A nanobody meets the acidic face of a DUF1987 domain

Near the middle of this site stands a glutamate. It sits on a helix with other acidic residues along the same face and a phenylalanine close by, so a binder here has to deal with negative charge and a greasy, aromatic surface at once. The target is a DUF1987 domain-containing protein from a Flavobacteriales bacterium, and the binder is a nanobody. Everything below is computed, not measured: a structure prediction model proposes each complex, and each effect on binding is read from how it rates the interface.

Target sequence: MEAINIKATRNTPAIRFDPVAHTFLLVGNSIPENAGEFYGPVISMIKDNMPALPDGTSFIFCLPYFNSSSLKAVYLLLTEIKSGMERGKKFDLVWHVEEEDDFMTEAAETFTEMTDLEFIFKTGLIEA

Starting nanobody: EVQLVESGGGLVQAGGSLRLSCVASGITLSNKRQAWYRQPPGNERDWVATIFRDAPISADSVKGRFTVSRDNAKNTLYLQMNSLEPEDTATYYCWDRRSSIWGQGTLVTVSS

The predicted pose of the binder on its target:
């Protein structure tokens, strides 16, 4: 899969894919005006390139805040990842939360419950 | 004592609609996370819809047909179910994250 390097803005997270390290990062606050327009190309790229993603690819999430349209978009992204894993891909899924941050902790749990994915939870914010 | 009480289930013909209610006592639902799950006969409990604070989201299997909502003044969670199909036959459960409490369930039967 080709490299992705979307820089964070005031309202949108950073999205990066490193084709050498095989790491996908989604990091930052997500309050886009149009979540479908922002996330749609990334979701499509993962879906279309799923056969080319090697086992051991890491998907790393750090979302201190997000709006309701981003909730749906991130859920759709996770369902593409889940579909690949159901077809035999072995990915590492990591979710960063801040200790005592109810929003981040509940959001990570909500995505876990909605998808049945097994996330490794890590404490501490990260930057892209 | 914390309780969640589901109601509104029943027998309905395919294509019909039902609105389920879940009344909470002993806890406040506002600005928190609640969900609806369902257990079809002889099967495991499946996620149906979640409200995360004020943001609703539904499972793909019911997308566009079922909508979760919450009336904070009545401390009540709702599930609006439209275009019902026989495959929607199940016991529907309300769940609240903070209390980790389930309701006792309300049976929905959709006949062909």

Numbering simply counts along each chain, so the nanobody positions do not follow an antibody scheme. The glutamate is Glu106 of the target. Around it lie the target's Asp102, Phe103, Glu109, Thr110 and Glu113, with Leu71, Lys72 and Tyr75 on a neighboring helix. In the starting nanobody, Arg33 in CDR1 reaches Glu106, Glu109 and Glu113; Phe52, Arg53 and Ile57 in CDR2 cover Phe103 and the neighboring helix; and Arg97 in CDR3 pairs with Glu109.

Trial 1. I was wondering whether you might tell me if the F52L change makes this nanobody a weaker predicted binder of the target.
Result: Yes, a weaker binder, by prediction, so the start remains the best design so far. The binder's Phe52, in CDR2, lies against the target's Phe66, Phe103, Glu106, Ala107 and Thr110. With Leu52 the model no longer places the complex with confidence. Leucine is greasy too, but smaller and without an aromatic ring, which may leave this broad contact underfilled.

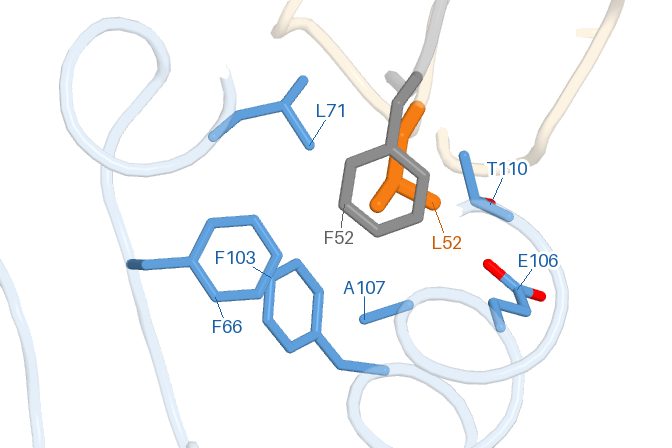
F52L, with the old side chain in gray, the new one in orange and target residues, including Phe103, Glu106 and Thr110, in blue. Throughout, dashed lines are the polar contacts of just the one model drawn; a bond that most other predictions lack is treated as absent in the text.

Trial 2. If R53L + A59W were the only difference from the best design so far, would predicted binding remain the same?
Result: No, it is expected to decrease, and the start stays in place. The binder's Arg53, in CDR2, rests on the target's Phe103, while Ala59 only grazes Tyr75. The model finds no dependable placement for the double variant. Leucine gives up a positive charge beside an acidic helix, a plausible cost, but the trial cannot separate it from the effect of the bulky Trp59.

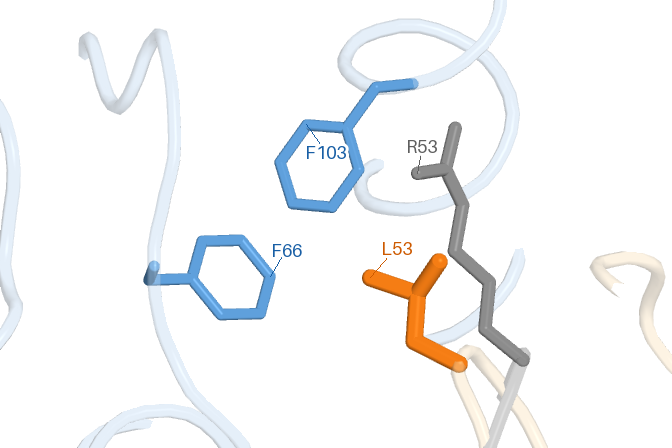
R53L, shown with the target's Phe66 and Phe103.

Trial 3. Is predicted binding to the target diminished in the S58Y variant?
Result: Yes, diminished, according to the model, and the substitution is dropped. The binder's Ser58 is in CDR2 but has no lasting contact with the target, and the model is unsure how the Tyr58 version docks. The contacts do not explain the loss; a much larger side chain may simply be awkward here.

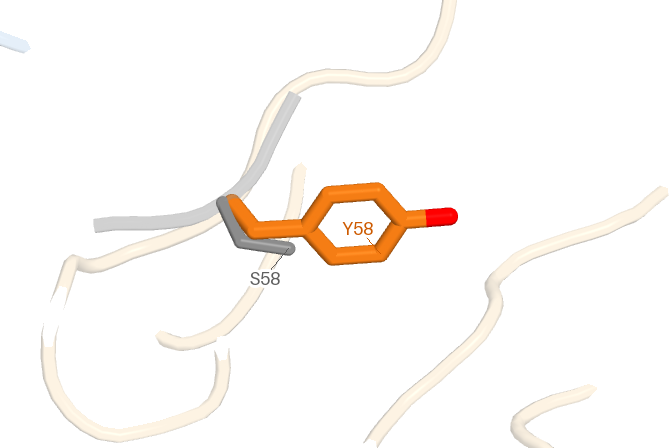
S58Y, where no target residue is close enough to be drawn.

Trial 4. Tag the T50W + I57D + R97H variant, by predicted binding, with one of: better, worse, tie.
Result: Worse, as modelled, so the start is still the best design so far. In CDR2, the binder's Thr50 lightly meets the target's Thr110 and Met114, and Ile57 nestles among Leu71, Lys72, Tyr75 and Met114. In CDR3, Arg97 forms a salt bridge with Glu109. The triple variant has no reliable modelled placement. Putting a charged aspartate in Ile57's largely greasy surroundings is one likely problem, but the three changes cannot be told apart.

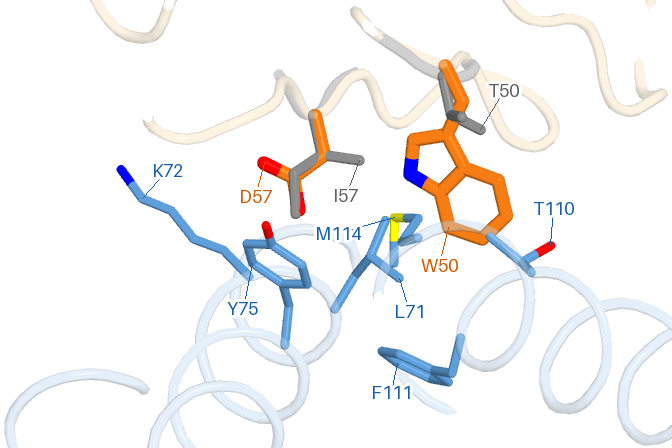
T50W and I57D, laid onto the earlier design's pose, with target residues including Leu71, Tyr75 and Met114.

Trial 5. Does the R97I variant bind the target more tightly than the best design so far does, by prediction?
Result: No, less tightly, the model predicts, and Arg97 is kept. This CDR3 residue of the binder holds the target's Glu109 through a salt bridge. Isoleucine cannot form one, and the model loses confidence in the complex. In this version of the nanobody, the missing charge is a reasonable suspect.

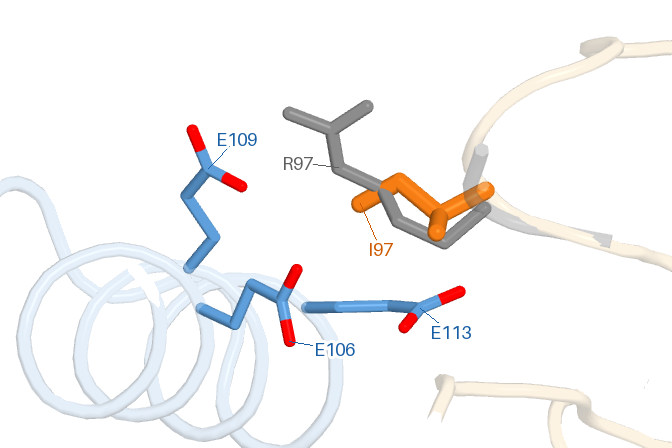
R97I, shown with the target's Glu106, Glu109 and Glu113.

Trial 6. Does predicted binding survive R53F intact?
Result: No, it weakens, on the model's reckoning, and the start carries on. The binder's Arg53 lies against the target's Phe103, so an aromatic replacement might look natural. Yet the Phe53 variant is not placed with any certainty. Phenylalanine offers a ring but no positive charge, and the ring alone seems not to be enough.

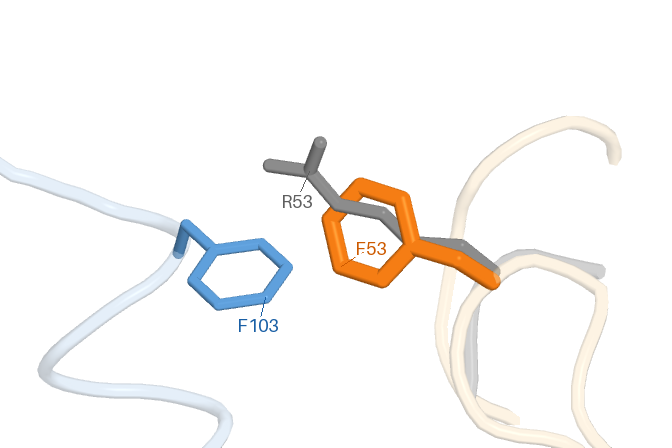
R53F, shown with the target's Phe103.

Trial 7. I was wondering whether you might tell me if the F52E + A55H change makes this nanobody a weaker predicted binder of the target.
Result: Yes, a weaker binder, in the model's view, and neither substitution is kept. The binder's Phe52 spans the target's Phe66, Phe103, Glu106, Ala107 and Thr110, and its CDR2 neighbor Ala55 touches Ser68. No trustworthy placement emerges for the pair. Glutamate swaps a greasy ring for a negative charge near Glu106, which probably hurts, though His55 could share the blame.

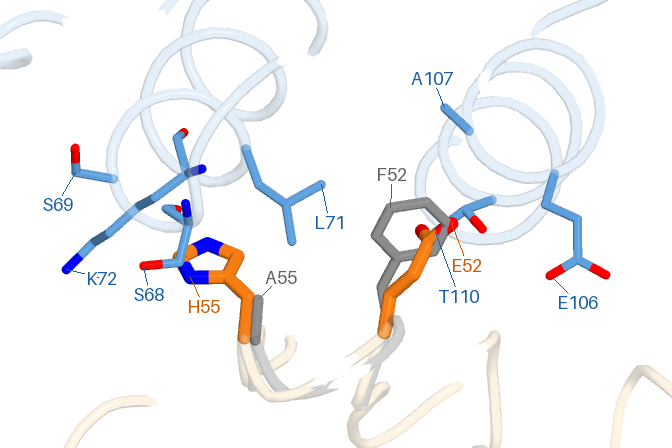
F52E and A55H, laid onto the earlier design's pose, with target residues including Ser68, Glu106 and Thr110.

Trial 8. If R53D + S99A + S100N were the only difference from the best design so far, would predicted binding remain the same?
Result: No, a decrease is predicted, and the start still leads. Of the three binder residues, only Arg53 has a steady contact, with the target's Phe103; Ser99 and Ser100, in CDR3, have none. The variant's placement is uncertain. Aspartate reverses the charge at position 53 next to an acidic helix, so repulsion is a likely contributor, though not one this trial isolates.

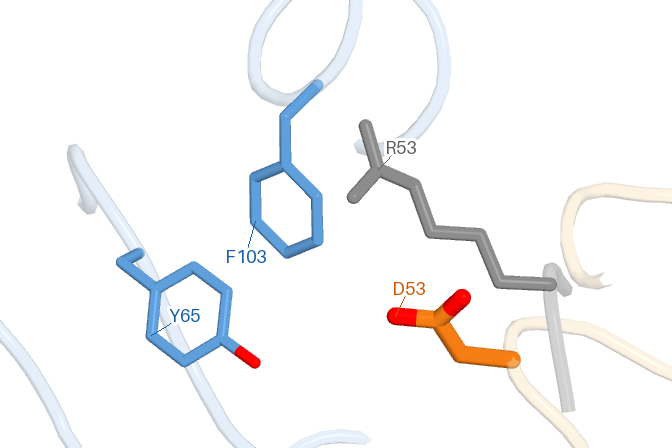
R53D, shown with the target's Tyr65 and Phe103.

Trial 9. Is predicted binding to the target diminished in the N31G variant?
Result: No; it is enhanced, by prediction, and N31G joins the best design so far. The binder's residue 31 lies in CDR1 and has no steady contact with the target either before or after the change. The contacts therefore leave the gain unexplained.

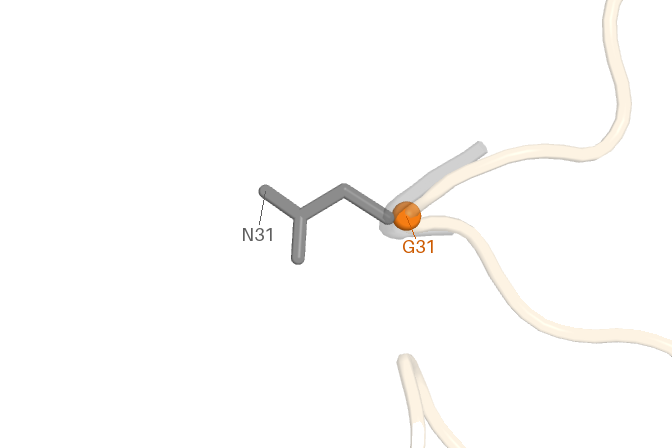
N31G, where no target residue is close enough to be drawn.

Trial 10. Tag the R33S + S99A variant, by predicted binding, with one of: better, worse, tie.
Result: Better, and by a large predicted margin; both substitutions are carried forward. The binder's Arg33, in CDR1, had hydrogen bonds to Thr110 and the backbone of Glu106, plus salt bridges with Glu109 and Glu113. Ser33 gives these up and instead hydrogen-bonds to the target's Glu106 through both its backbone and its side chain. Elsewhere in the binder, Thr50 now meets Met114 and Arg97 lies against Glu109. Residue 99 touches nothing steadily in either form. A small polar residue may let the loop sit closer to Glu106, but the two changes were made together.

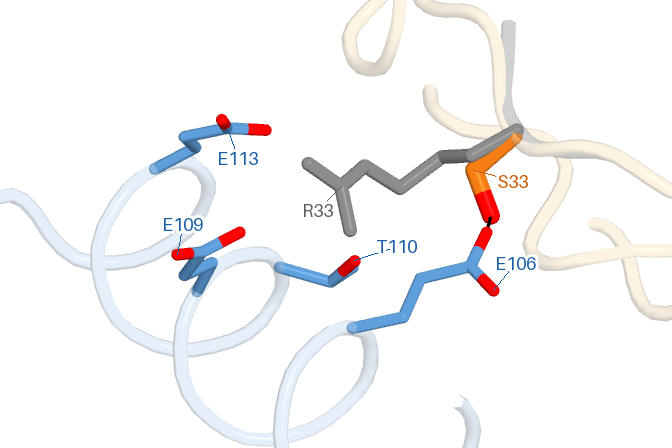
R33S, shown with the target's Glu106, Glu109, Thr110 and Glu113.

Trial 11. Does the I57D variant bind the target more tightly than the best design so far does, by prediction?
Result: No, far less tightly, the model predicts, and Ile57 stays. In CDR2, this binder residue rests on the target's Leu71, Lys72 and Tyr75. With Asp57 the model cannot settle on a placement. Lys72 might seem a partner for aspartate, but losing the greasy side chain probably costs more. Here the change is tested alone.

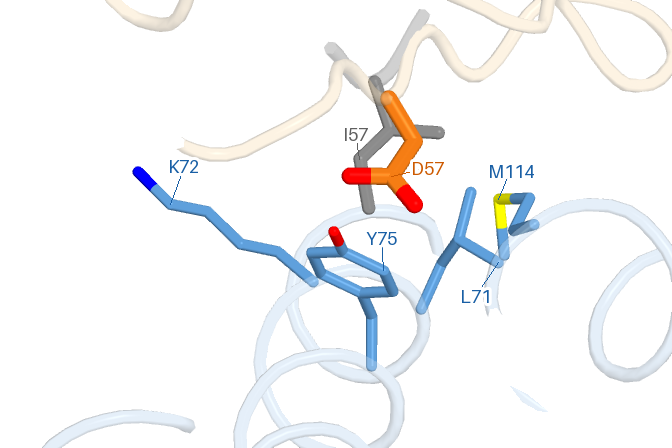
I57D, laid onto the earlier design's pose, with the target's Leu71, Lys72, Tyr75 and Met114.

Trial 12. Does predicted binding survive S33N + A55S + R97L intact?
Result: Yes, and it improves, according to the model; all three substitutions enter the best design so far. The binder's Asn33 keeps a hydrogen bond to the target's Glu106, and Ser55 adds one to Ser68. Leu97 loses the salt bridge with Glu109 but still lies against Glu106 and Glu109. Nearby in CDR3, Trp95 gains a hydrogen bond to Glu113, and Arg98 gains salt bridges with Asp102 and Glu106. Those new contacts may outweigh the lost charge at 97, though no single change can claim the gain.

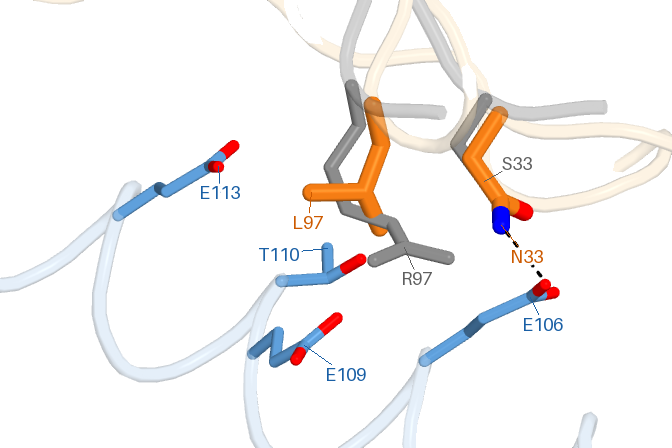
S33N and R97L, shown with the target's Glu106, Glu109, Thr110 and Glu113.

Trial 13. I was wondering whether you might tell me if the N33S + R53I change makes this nanobody a weaker predicted binder of the target.
Result: Yes, a much weaker binder, by prediction, so neither change is kept. The binder's Ser33 still hydrogen-bonds to the target's Glu106. Ile53 keeps touching Phe103 but loses Arg53's salt bridge with Glu106, and Arg98 loses its salt bridge with Asp102. Fewer charge pairs on an acidic surface could account for the drop, but this trial does not divide it between the two positions.

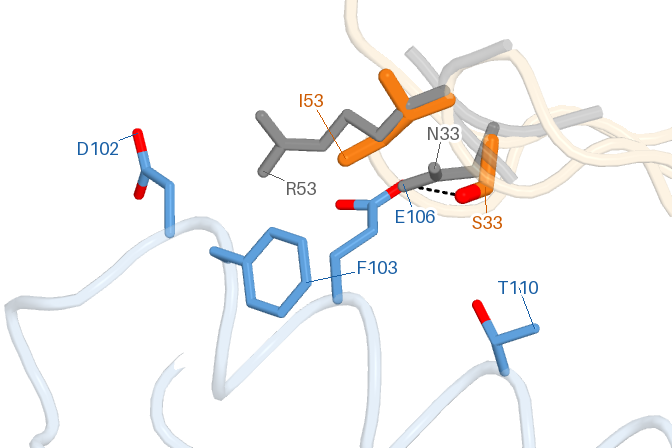
N33S and R53I, shown with the target's Asp102, Phe103, Glu106 and Thr110.

Trial 14. If R53I were the only difference from the best design so far, would predicted binding remain the same?
Result: No, a large decrease is predicted, and Arg53 is retained. The binder's arginine both lies on the target's Phe103 and forms a salt bridge with Glu106; the model is not sure where the Ile53 variant sits. Isoleucine is greasy but uncharged, so it cannot replace the salt bridge. On its own, then, this substitution is enough for a large predicted loss.

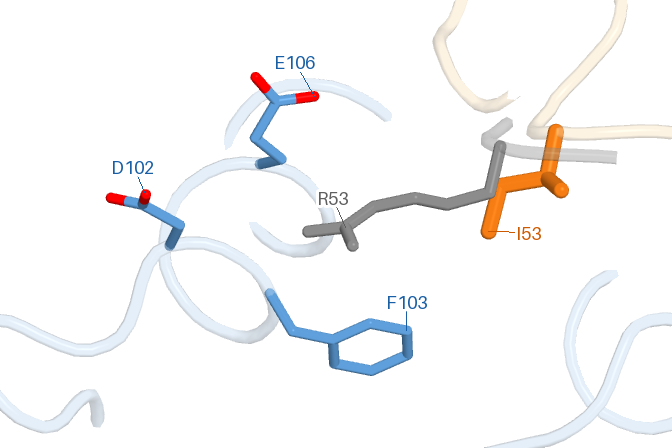
R53I, shown with the target's Asp102, Phe103 and Glu106.

Trial 15. Is predicted binding to the target diminished in the R53K variant?
Result: Yes, greatly diminished, as modelled, and the substitution is set aside. The binder's Lys53 keeps the salt bridge with the target's Glu106 but loses the contact with Phe103. Charge alone appears insufficient: arginine's flat, charged end may suit an aromatic ring and an acid together in a way lysine's does not.

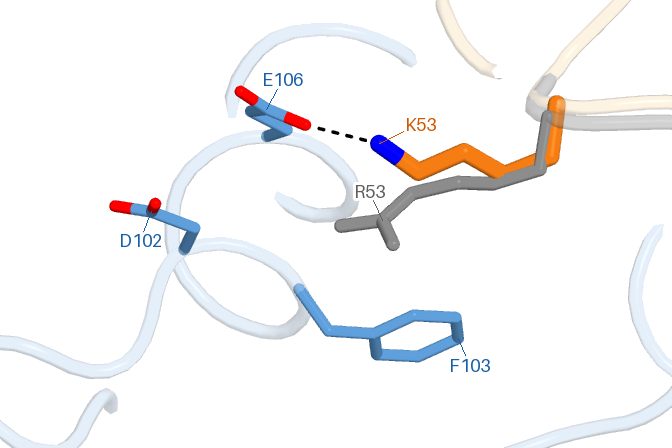
R53K, shown with the target's Asp102, Phe103 and Glu106.

Trial 16. Tag the S100K variant, by predicted binding, with one of: better, worse, tie.
Result: Tie, by prediction, and Ser100 is kept. In CDR3, the binder's Lys100 gains a salt bridge with the target's Glu109, while Arg98 loses its own with Asp102. One charge pair gained for one lost may explain the even outcome.

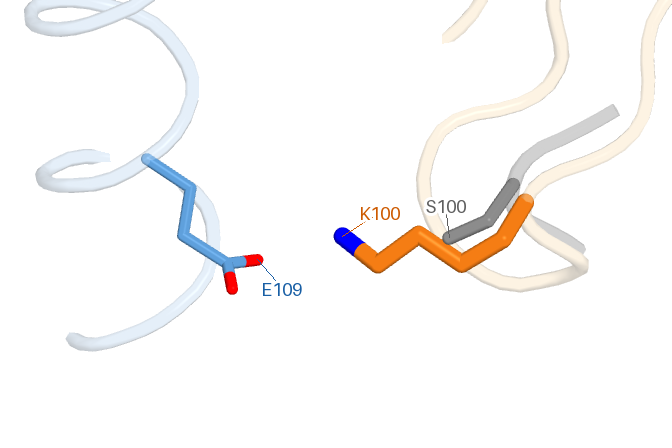
S100K, shown with the target's Glu109.

The overall best is the design reached in trial 12, predicted to bind far better than the start. It carries N31G, R33N, A55S, R97L and S99A.

Final nanobody: EVQLVESGGGLVQAGGSLRLSCVASGITLSGKNQAWYRQPPGNERDWVATIFRDSPISADSVKGRFTVSRDNAKNTLYLQMNSLEPEDTATYYCWDLRASIWGQGTLVTVSS

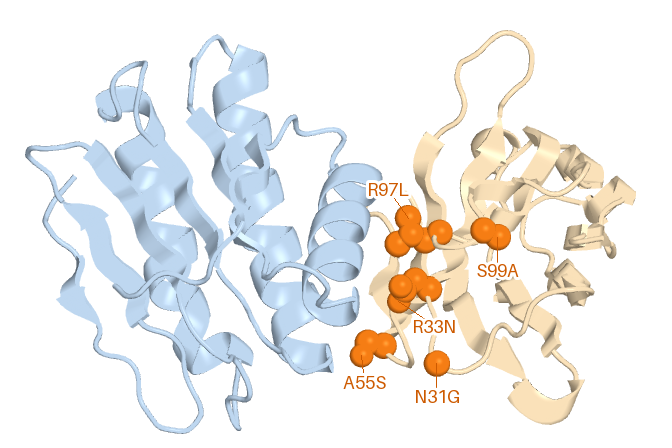
The whole final complex, with the target in pale blue, the binder in pale orange and the side chains that differ from the start as orange spheres.

What does this target want from a binder? The predictions favor an arginine at binder position 53, touching Phe103 and pairing with Glu106. Leucine, phenylalanine, aspartate, isoleucine and lysine all fare worse there, although leucine and aspartate were tried only alongside other changes. They also favor a broad aromatic at 52, where leucine falls short and glutamate does no better in company with His55, and a greasy residue at 57 against Leu71 and Tyr75, where aspartate is costly.

At 33, a small polar residue facing Glu106 appears in both improved designs that changed this position, so a large charged arginine is not needed there, though each gain came with other substitutions. Serine at 55 suits Ser68, with the same caution. Position 97 depends on its surroundings: isoleucine loses in the starting design, while leucine is accepted later as part of a group. Trp95 and Arg98 supply polar and charged contacts in the final model, but neither was tested by substitution.

The things to avoid, on these predictions, are negative charge in the CDR2 contact surface, and trading away Arg53 for a residue that offers only its charge or only its greasy contact. An extra positive charge is no sure gain either, as Lys100 shows.